# Mutations in a nanobody against a PqqD family chaperone

The target was a lasso peptide biosynthesis PqqD family chaperone from Streptomyces.

Target sequence: MTPLMAEQVSVVETEYGMVLLDERTGEYWQLTPSASTIVARLRDGGGVEEAVVALTRAFDVNEETARRDTLALVERLVQLQVMTR

Starting nanobody, numbered sequentially rather than by an antibody scheme: QVQLQESGGGLVQPGGSLRLSCAASGFIVVGAPMYWVRQAPGEGREWVSVISDSGGSTYYADSVKGRFTIARDNVKNTLYLLMDSLKSDDTAVYYCAAEIPSVRTGEPFIHWGQGTQVTVSS

Structure prediction before any mutation:
């Protein structure tokens, strides 16, 4: 199942990074460049595999590490109610 | 708002062990270079350990190599420092830091925690 951004969450794109804003609570989180890449792929309707490919192409990271980081990010964002499964 | 909060410090005997934690809020630690830095009484800050942004590469100051282990739990959004074989020279306030590019300029910016005291005394 492809995780989806929660409806109350806005993505604020800046020239140099992405910020997630929960409009319900007013909480927000800055993302690193690699985390922003993951979120961008998932927002485009891609899955974990597309995010893993994007990470390995854009950063000096192997597939195993990219998958681990992608899954950890998704799990964290679900815990924060920023994403749903 | 980016915040880092250290915990786990305390009084320990020489040869003992401690685990420091650094809980992050206001940003997601995945992909961020993160650091442990310490400051002994009357001294400047000394870099202790670094974990890299993406590959999990770790680096240690010579003074702690082989005794300390830096680790990051991306799911818990938490950085750890596992300290073994503690010596009196390890007595210091330990700070967590994270390097996050400014969303405005793209330049690296380092966020610091408030520190946790580690005291190694017989």
């Amino acid at each position: 199942m492809t995780p989806l951004m929660a409806e109350q969450v806005s993505v604020v794109e800046t020239e140099y990074g992405m910020v997630l804003l929960d409009e319900r609570t007013g909480e927000y989180w800055q993302l690193t460049p690699s985390a922003s890449t993951i979120v961008a792929r998932l927002r485009d309707g891609g899955g974990v595999e597309e995010a893993v490919v994007a990470l390995t192409r854009a950063f000096d990271v192997n597939e195993e590490t990219a998958r681990r980081d992608t899954l950890a990010l998704v799990e964290r964002l679900v815990q924060l109610q920023v994403m749903t499964r | 708002q980016v915040q880092l909060q250290e915990s786990g410090g305390g009084l320990v005997q020489p040869g003992g062990s401690l685990r420091l934690s650094c809980a992050a809020s206001g940003f997601i630690v995945v992909g961020a270079p993160m650091y442990w830095v310490r400051q002994a009484p009357g001294e400047g800050r000394e870099w202790v350990s670094v974990i890299s942004d993406s590959g999990g590469s770790t680096y240690y100051a010579d003074s702690v190599k082989g005794r300390f282990t830096i680790a990051r739990d991306n799911v818990k959004n938490t950085l750890y420092l596992l300290m073994d074989s503690l010596k009196s020279d390890d007595t210091a306030v330990y700070y967590c830091a994270a390097e996050i590019p400014s969303v405005r300029t793209g330049e690296p910016f380092i966020h610091w925690g408030q520190g946790t005291q580690v005291t190694v005394s017989s």

All structures and binding effects here were computed rather than measured, and they may be mistaken.

## Trial 1: R104S/E107D

With R104S/E107D, the nanobody was predicted to bind much like the starting design, which remained the baseline. Both positions lay in CDR3. Arginine and serine at 104 only grazed target Tyr16, and neither acid at 107 held a steady contact. Binder Val103 picked up target Val19, to no evident benefit.

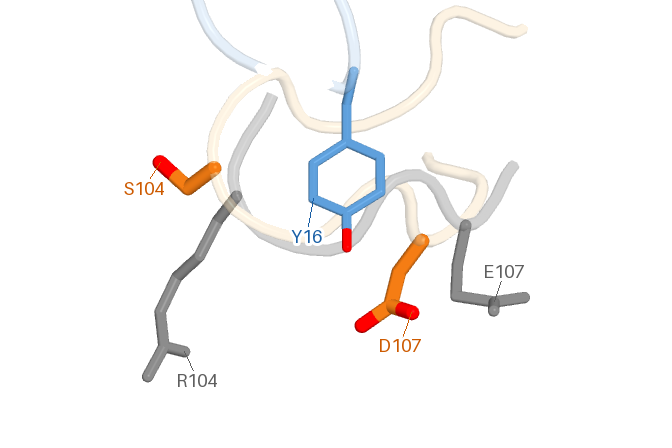
R104S/E107D near target Tyr16, with old side chains in gray, new ones in orange and target residues in blue. Throughout, dashed lines are the polar contacts of just the one model drawn; some don't hold up in repeat predictions, and the text doesn't count them.

## Trial 2: A32V

Introduced into CDR1, A32V was a setback for predicted binding. Binder Ala32 had lightly touched target Thr32, and the valine variant could not be placed reliably on the target. A branched side chain may have been awkward there, though no dependable structure showed why.

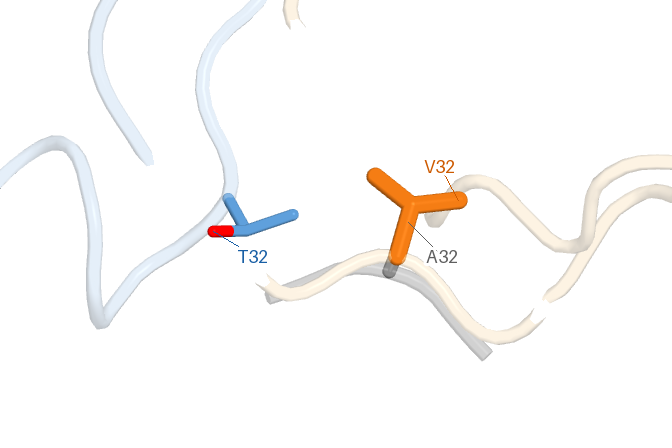
A32V beside target Thr32.

## Trial 3: G55S/V103L

The G55S/V103L pair boosted predicted affinity and became the baseline. In CDR3, Val103 had contacted target Thr14 and Gln30, with a backbone hydrogen bond to Thr14. Leucine gave up Thr14 and lay against target Val19 and Gln30, its longer side chain perhaps suiting that nonpolar valine. In CDR2, Ser55 brushed target Asp60, Val61 and Thr65, where glycine had only skimmed Thr65. Neither mutation could be credited alone.

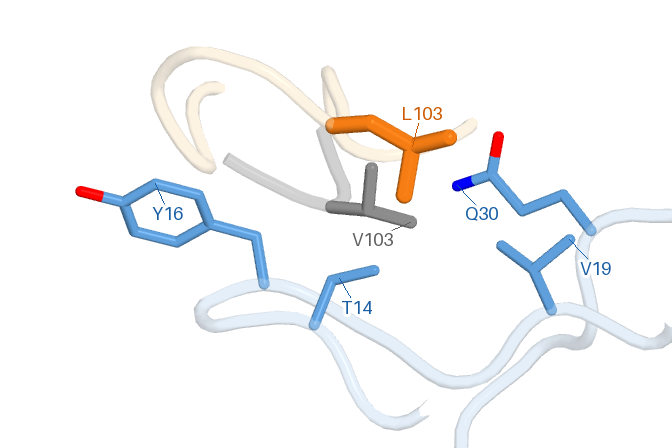
V103L among target Thr14, Tyr16, Val19 and Gln30.

## Trial 4: I100L

As for I100L, the modelled binding was tighter, and the mutation was carried forward. Both isomers at this CDR3 position rested against target Gln30, so the contacts did not explain the gain.

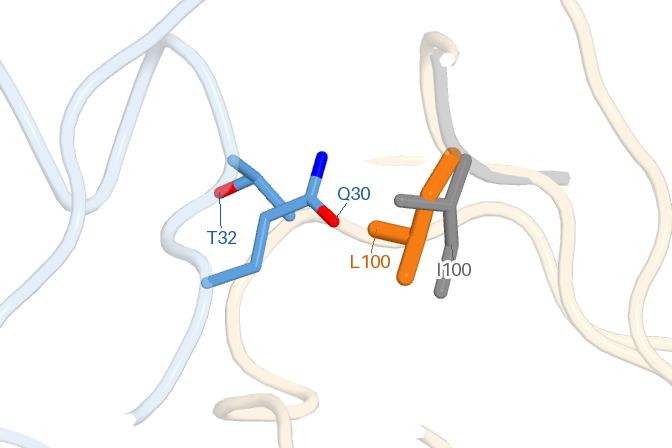
I100L beside target Gln30 and Thr32.

## Trial 5: I28N

Placed in this baseline, I28N was a large setback for predicted binding. Ile28 in CDR1 had nestled against target Trp29 and Leu31 while its backbone hydrogen-bonded to that of target Gln30. The variant had no reliable binding geometry. A polar amide was probably a poor partner for those hydrophobic side chains, and may have unsettled the backbone pairing too.

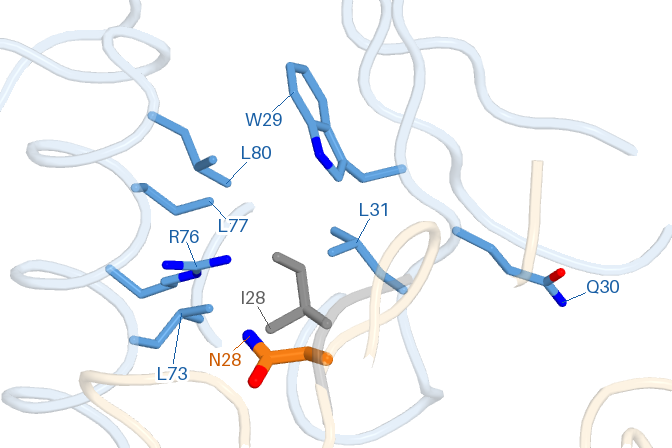
I28N laid onto the earlier design's pose, near target Trp29, Gln30, Leu31 and Leu73.

## Trial 6: S54Y/S55D/R104G

The S54Y/S55D/R104G mutations compromised predicted affinity. In CDR2, tyrosine exchanged the light touches of Ser54 for firmer contact with target Phe59. Binder residue 55 stayed near target Asp60 and Thr65, and residue 104 near target Tyr16. The new aspartate might have been repelled by Asp60, but the cause was not isolated.

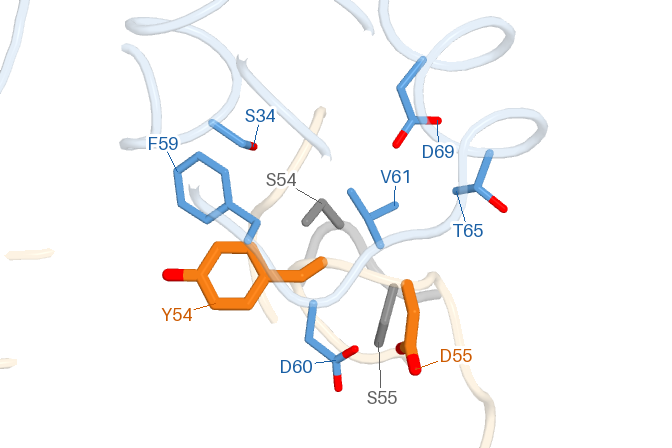
S54Y/S55D near target Phe59, Asp60, Val61 and Thr65.

## Trial 7: A32V/S54I

With A32V/S54I, the nanobody was expected to bind more loosely. Binder Val32 now pressed against target Thr32, and Ile54 against target Ser34, Leu55 and Val61, where the smaller residues had made only glancing contacts. Added contact thus brought no net reward, and A32V, already unfavorable alone, may have contributed to the loss.

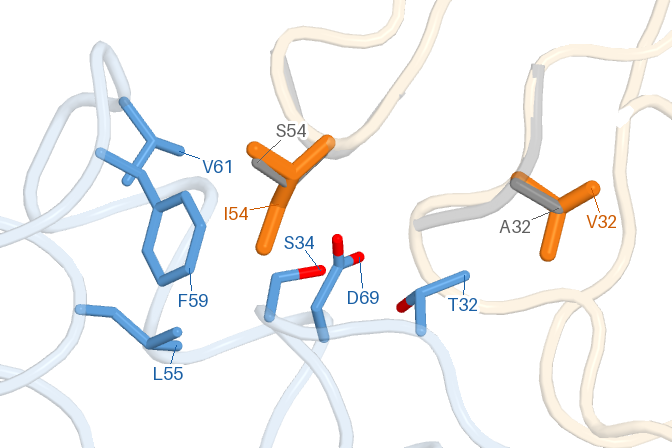
A32V/S54I with target Thr32, Ser34, Leu55 and Val61.

## Trial 8: G26R/L100I/P101L

Introduced together, G26R/L100I/P101L gave a large improvement in predicted binding and became the baseline. Arg26 in CDR1 kept glycine's backbone hydrogen bond with target Gln30, while adding a salt bridge to target Glu27 and contact with Tyr28. Arginine can suit such a site because its long stem can lie along a ring while its charged tip meets an acid.

In CDR3, Leu101 retained proline's backbone hydrogen bond to target Gln30 and added nonpolar contact with target Pro33, while the restored Ile100 only grazed Gln30. Binder Phe27 also gained target Thr32, and binder Leu103 gained target Gly17. This trial alone could not apportion the credit.

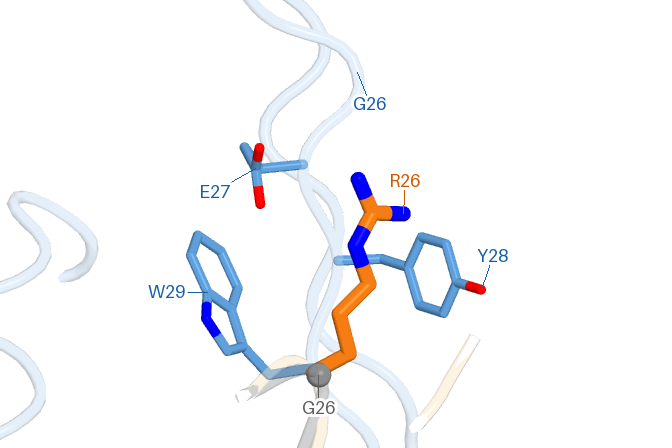
G26R beside target Gly26, Glu27, Tyr28 and Trp29.

## Trial 9: V29T/L101P

The V29T/L101P pair severely compromised computed affinity. Binder Pro101 kept the backbone hydrogen bond to target Gln30 but lost leucine's contact with target Pro33. Neither valine nor threonine at CDR1 position 29 steadily touched the target, so any effect there was presumably indirect.

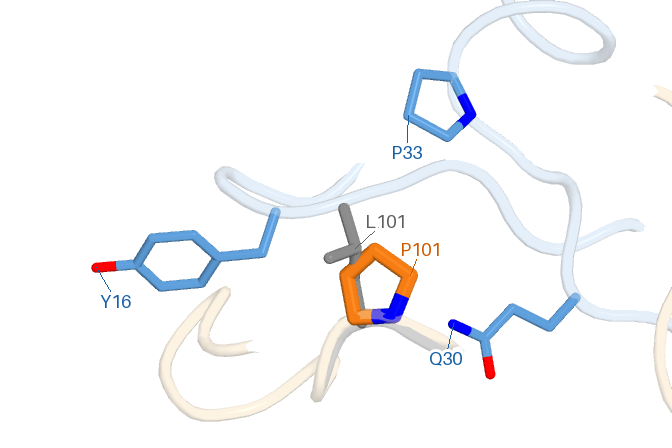
L101P near target Tyr16, Gln30 and Pro33.

## Trial 10: L101P

As for L101P alone, predicted binding was looser. Contact with target Pro33 again disappeared, as did that between binder Ser54 and target Val61. This isolated a benefit of leucine at 101. The loss was smaller than with V29T included, suggesting that binder Val29 mattered too, perhaps by supporting the shape of CDR1.

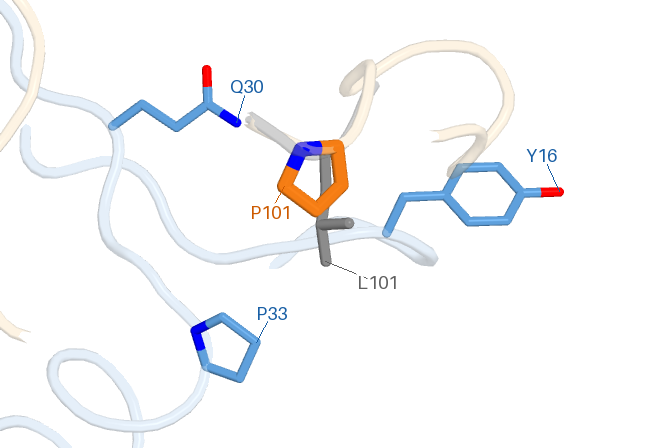
L101P with target Tyr16, Gln30 and Pro33.

## Trial 11: I100L/L101P

Brought into the baseline, I100L/L101P was a setback for modelled binding. Binder Leu100 sat more firmly against target Gln30, and Pro101 this time retained target Pro33, but binder Phe27 lost target Thr32. Leucine at 100, helpful earlier, did not make up for the proline, and merely reaching Pro33 was apparently insufficient.

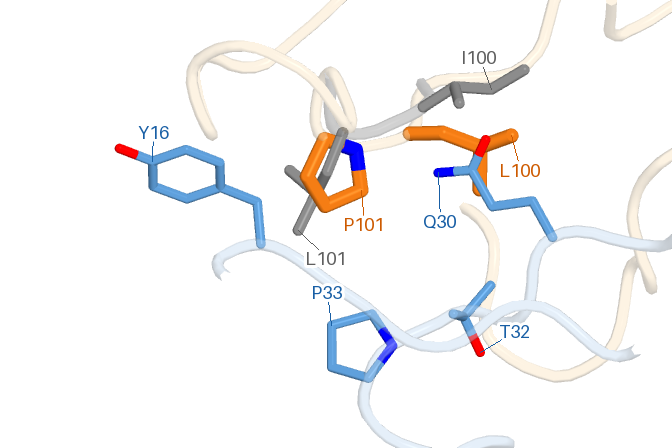
I100L/L101P near target Tyr16, Gln30, Thr32 and Pro33.

## Trial 12: G31L/T105Y

The G31L/T105Y mutations sharply reduced predicted affinity and left no trustworthy model of the complex. Gly31 in CDR1 had skimmed target Thr32 and Ser34, and Thr105 in CDR3 had brushed target Tyr16. Both replacements added bulk. Position 31 may have lacked room or needed glycine's backbone freedom, although the tyrosine could also have been responsible.

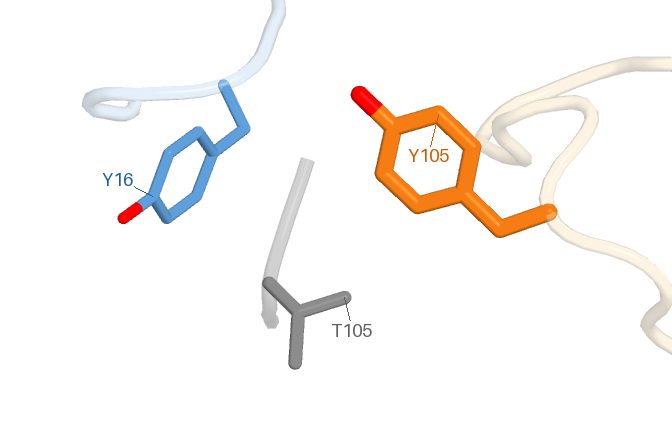
T105Y laid onto the earlier design's pose, beside target Tyr16.

## Trial 13: R26G/V30F/E99R

With R26G/V30F/E99R, the nanobody was predicted to bind far more loosely, and its placement became uncertain. Glycine removed the side chain that had engaged target Glu27 and Tyr28. Val30 in CDR1 had fitted against target Ala35, Asp69 and Leu73, a space perhaps too tight for phenylalanine. Glu99 in CDR3 had no steady target partner, though reversing its charge could have disturbed the loop.

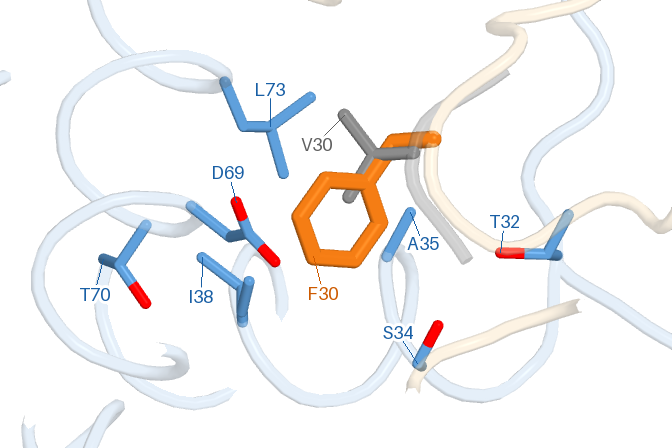
V30F among target Thr32, Ala35, Ile38, Asp69 and Leu73.

## Trial 14: E99P/L103V/F109E

Introduced into CDR3, E99P/L103V/F109E set predicted binding back. Shortening binder Leu103 to valine preserved contact with target Gln30 but lost Gly17 and Val19, consistent with a preference for the longer side chain. Binder positions 99 and 109 had no lasting target contacts before or after, yet a proline and a new charge might have altered the loop.

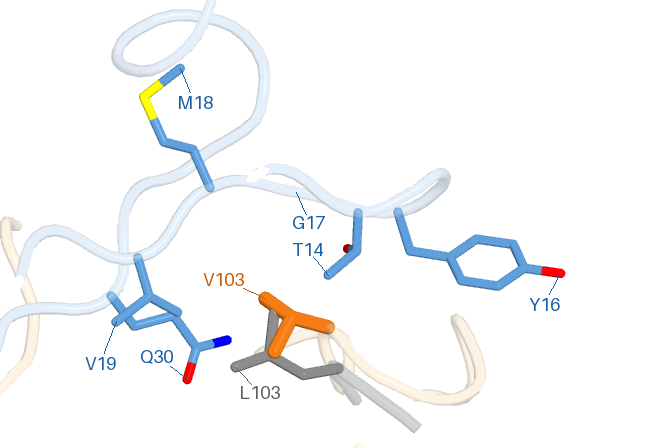
L103V near target Thr14, Gly17, Val19 and Gln30.

## Trial 15: R26G

The R26G mutation compromised predicted affinity. The backbone hydrogen bond with target Gln30 survived, but the Glu27 salt bridge and Tyr28 contact went. Binder Phe27, Ser54 and Leu101 also lost their respective contacts with target Thr32, Val61 and Pro33. The arginine therefore contributed on its own, possibly by steadying the wider interface as well.

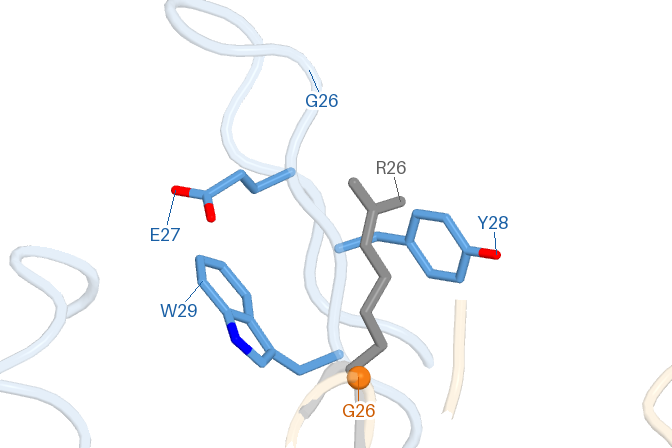
R26G beside target Gly26, Glu27, Tyr28 and Trp29.

## Trial 16: R26G/I100L

As for R26G/I100L, computed binding was far looser. The same contacts vanished as with R26G alone, and binder Leu100 only skimmed target Gln30 and Thr32. The deeper loss suggested that leucine's value at 100 depended on its surroundings, for reasons the contacts left unclear.

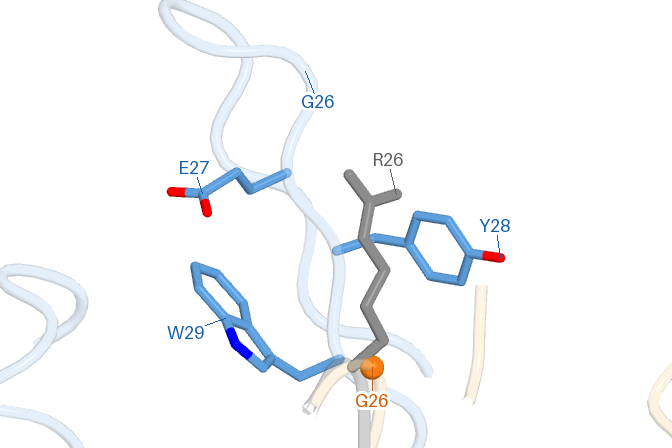
R26G with target Glu27, Tyr28 and Trp29.

## Trial 17: V29T/I100L/L101P

Combined in this binder, V29T/I100L/L101P was a large setback for predicted binding. Binder Pro101 lost target Pro33, and the light touch of residue 100 shifted from target Gln30 to Thr32. Binder Arg26 lost its salt bridge, and Phe27 its hold on target Thr32. Although position 29 still made no steady contact, adding V29T again deepened a loss, supporting a structural role for the valine.

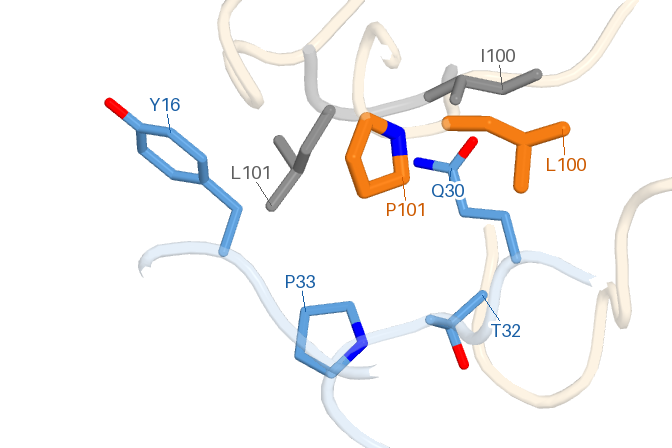
I100L/L101P beside target Tyr16, Gln30, Thr32 and Pro33.

## Trial 18: G31E/R104S/T105V

The G31E/R104S/T105V mutations greatly weakened predicted affinity, and no convincing bound arrangement emerged. Binder Gly31 had lain close to target Thr32 and Ser34, while Arg104 and Thr105 had grazed target Tyr16. R104S had been tolerated in an earlier pair, which pointed toward the other mutations. Crowding at 31 seemed plausible, but that position was never varied without 105.

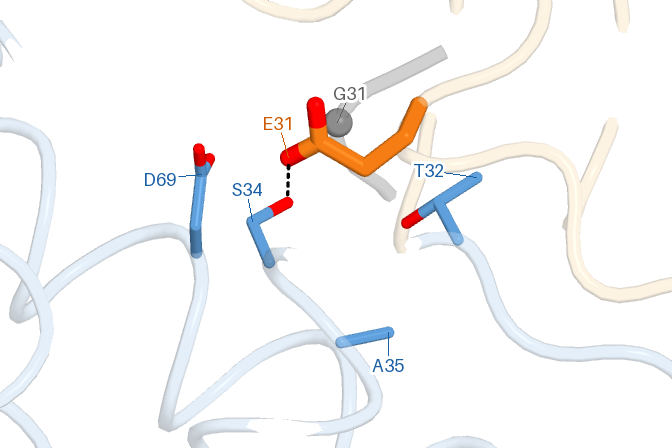
G31E near target Thr32, Ser34, Ala35 and Asp69.

## Trial 19: R26G/V30L

With R26G/V30L, the nanobody was predicted to bind about as well as the baseline, which stayed in place. The contact losses seen with R26G recurred. Binder Leu30 kept the backbone hydrogen bond to target Thr32 and contacts with Ala35 and Asp69, while trading target Leu73 for Ser34 and Ile38. Binder Ser54 gained target Phe59. Since R26G alone was unfavorable, V30L appeared to compensate, perhaps by filling this site more fully.

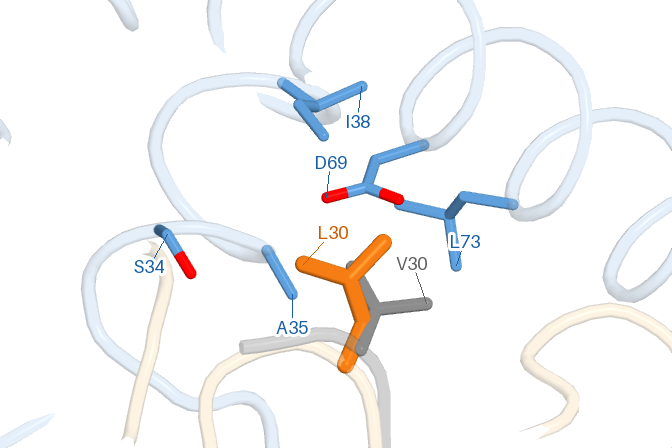
V30L among target Ser34, Ala35, Ile38, Asp69 and Leu73.

## The best design and what the predictions favored

The best design came from trial 8 and differed from the start by G26R/G55S/P101L/V103L. Its predicted binding was far better than the start's, with an interface modelled at moderate confidence.

Its sequence: QVQLQESGGGLVQPGGSLRLSCAASRFIVVGAPMYWVRQAPGEGREWVSVISDSSGSTYYADSVKGRFTIARDNVKNTLYLLMDSLKSDDTAVYYCAAEILSLRTGEPFIHWGQGTQVTVSS

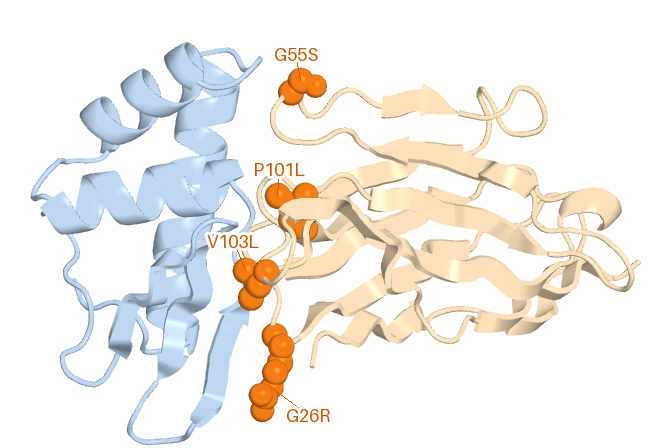
The whole final complex, with the target in pale blue, the binder in pale orange and side chains that differ from the start as orange spheres.

The predictions favored a CDR1 paired with the target's strand, through backbone hydrogen bonds from binder residues 26 and 28 to target Gln30. They preferred arginine at 26 for target Glu27 and Tyr28, and hydrophobic isoleucine at 28 for target Trp29 and Leu31. Binder position 30 suited an aliphatic side chain, with leucine promising but untested alongside Arg26. In CDR3, leucine was favored at 101, against target Pro33, and probably at 103, against target Gly17 and Val19. The choice at 100 depended on context. Framework residues Gln1, Asn74, Val75 and Asn77 also met the target but were never varied.

The predictions argued against polar replacements at binder position 28 and probably 29, valine at 32, and proline at 101. Less certainly, because the mutations came in groups, they also disfavored an aromatic ring at 30, bulky residues at 54, and replacing Gly31 together with Thr105.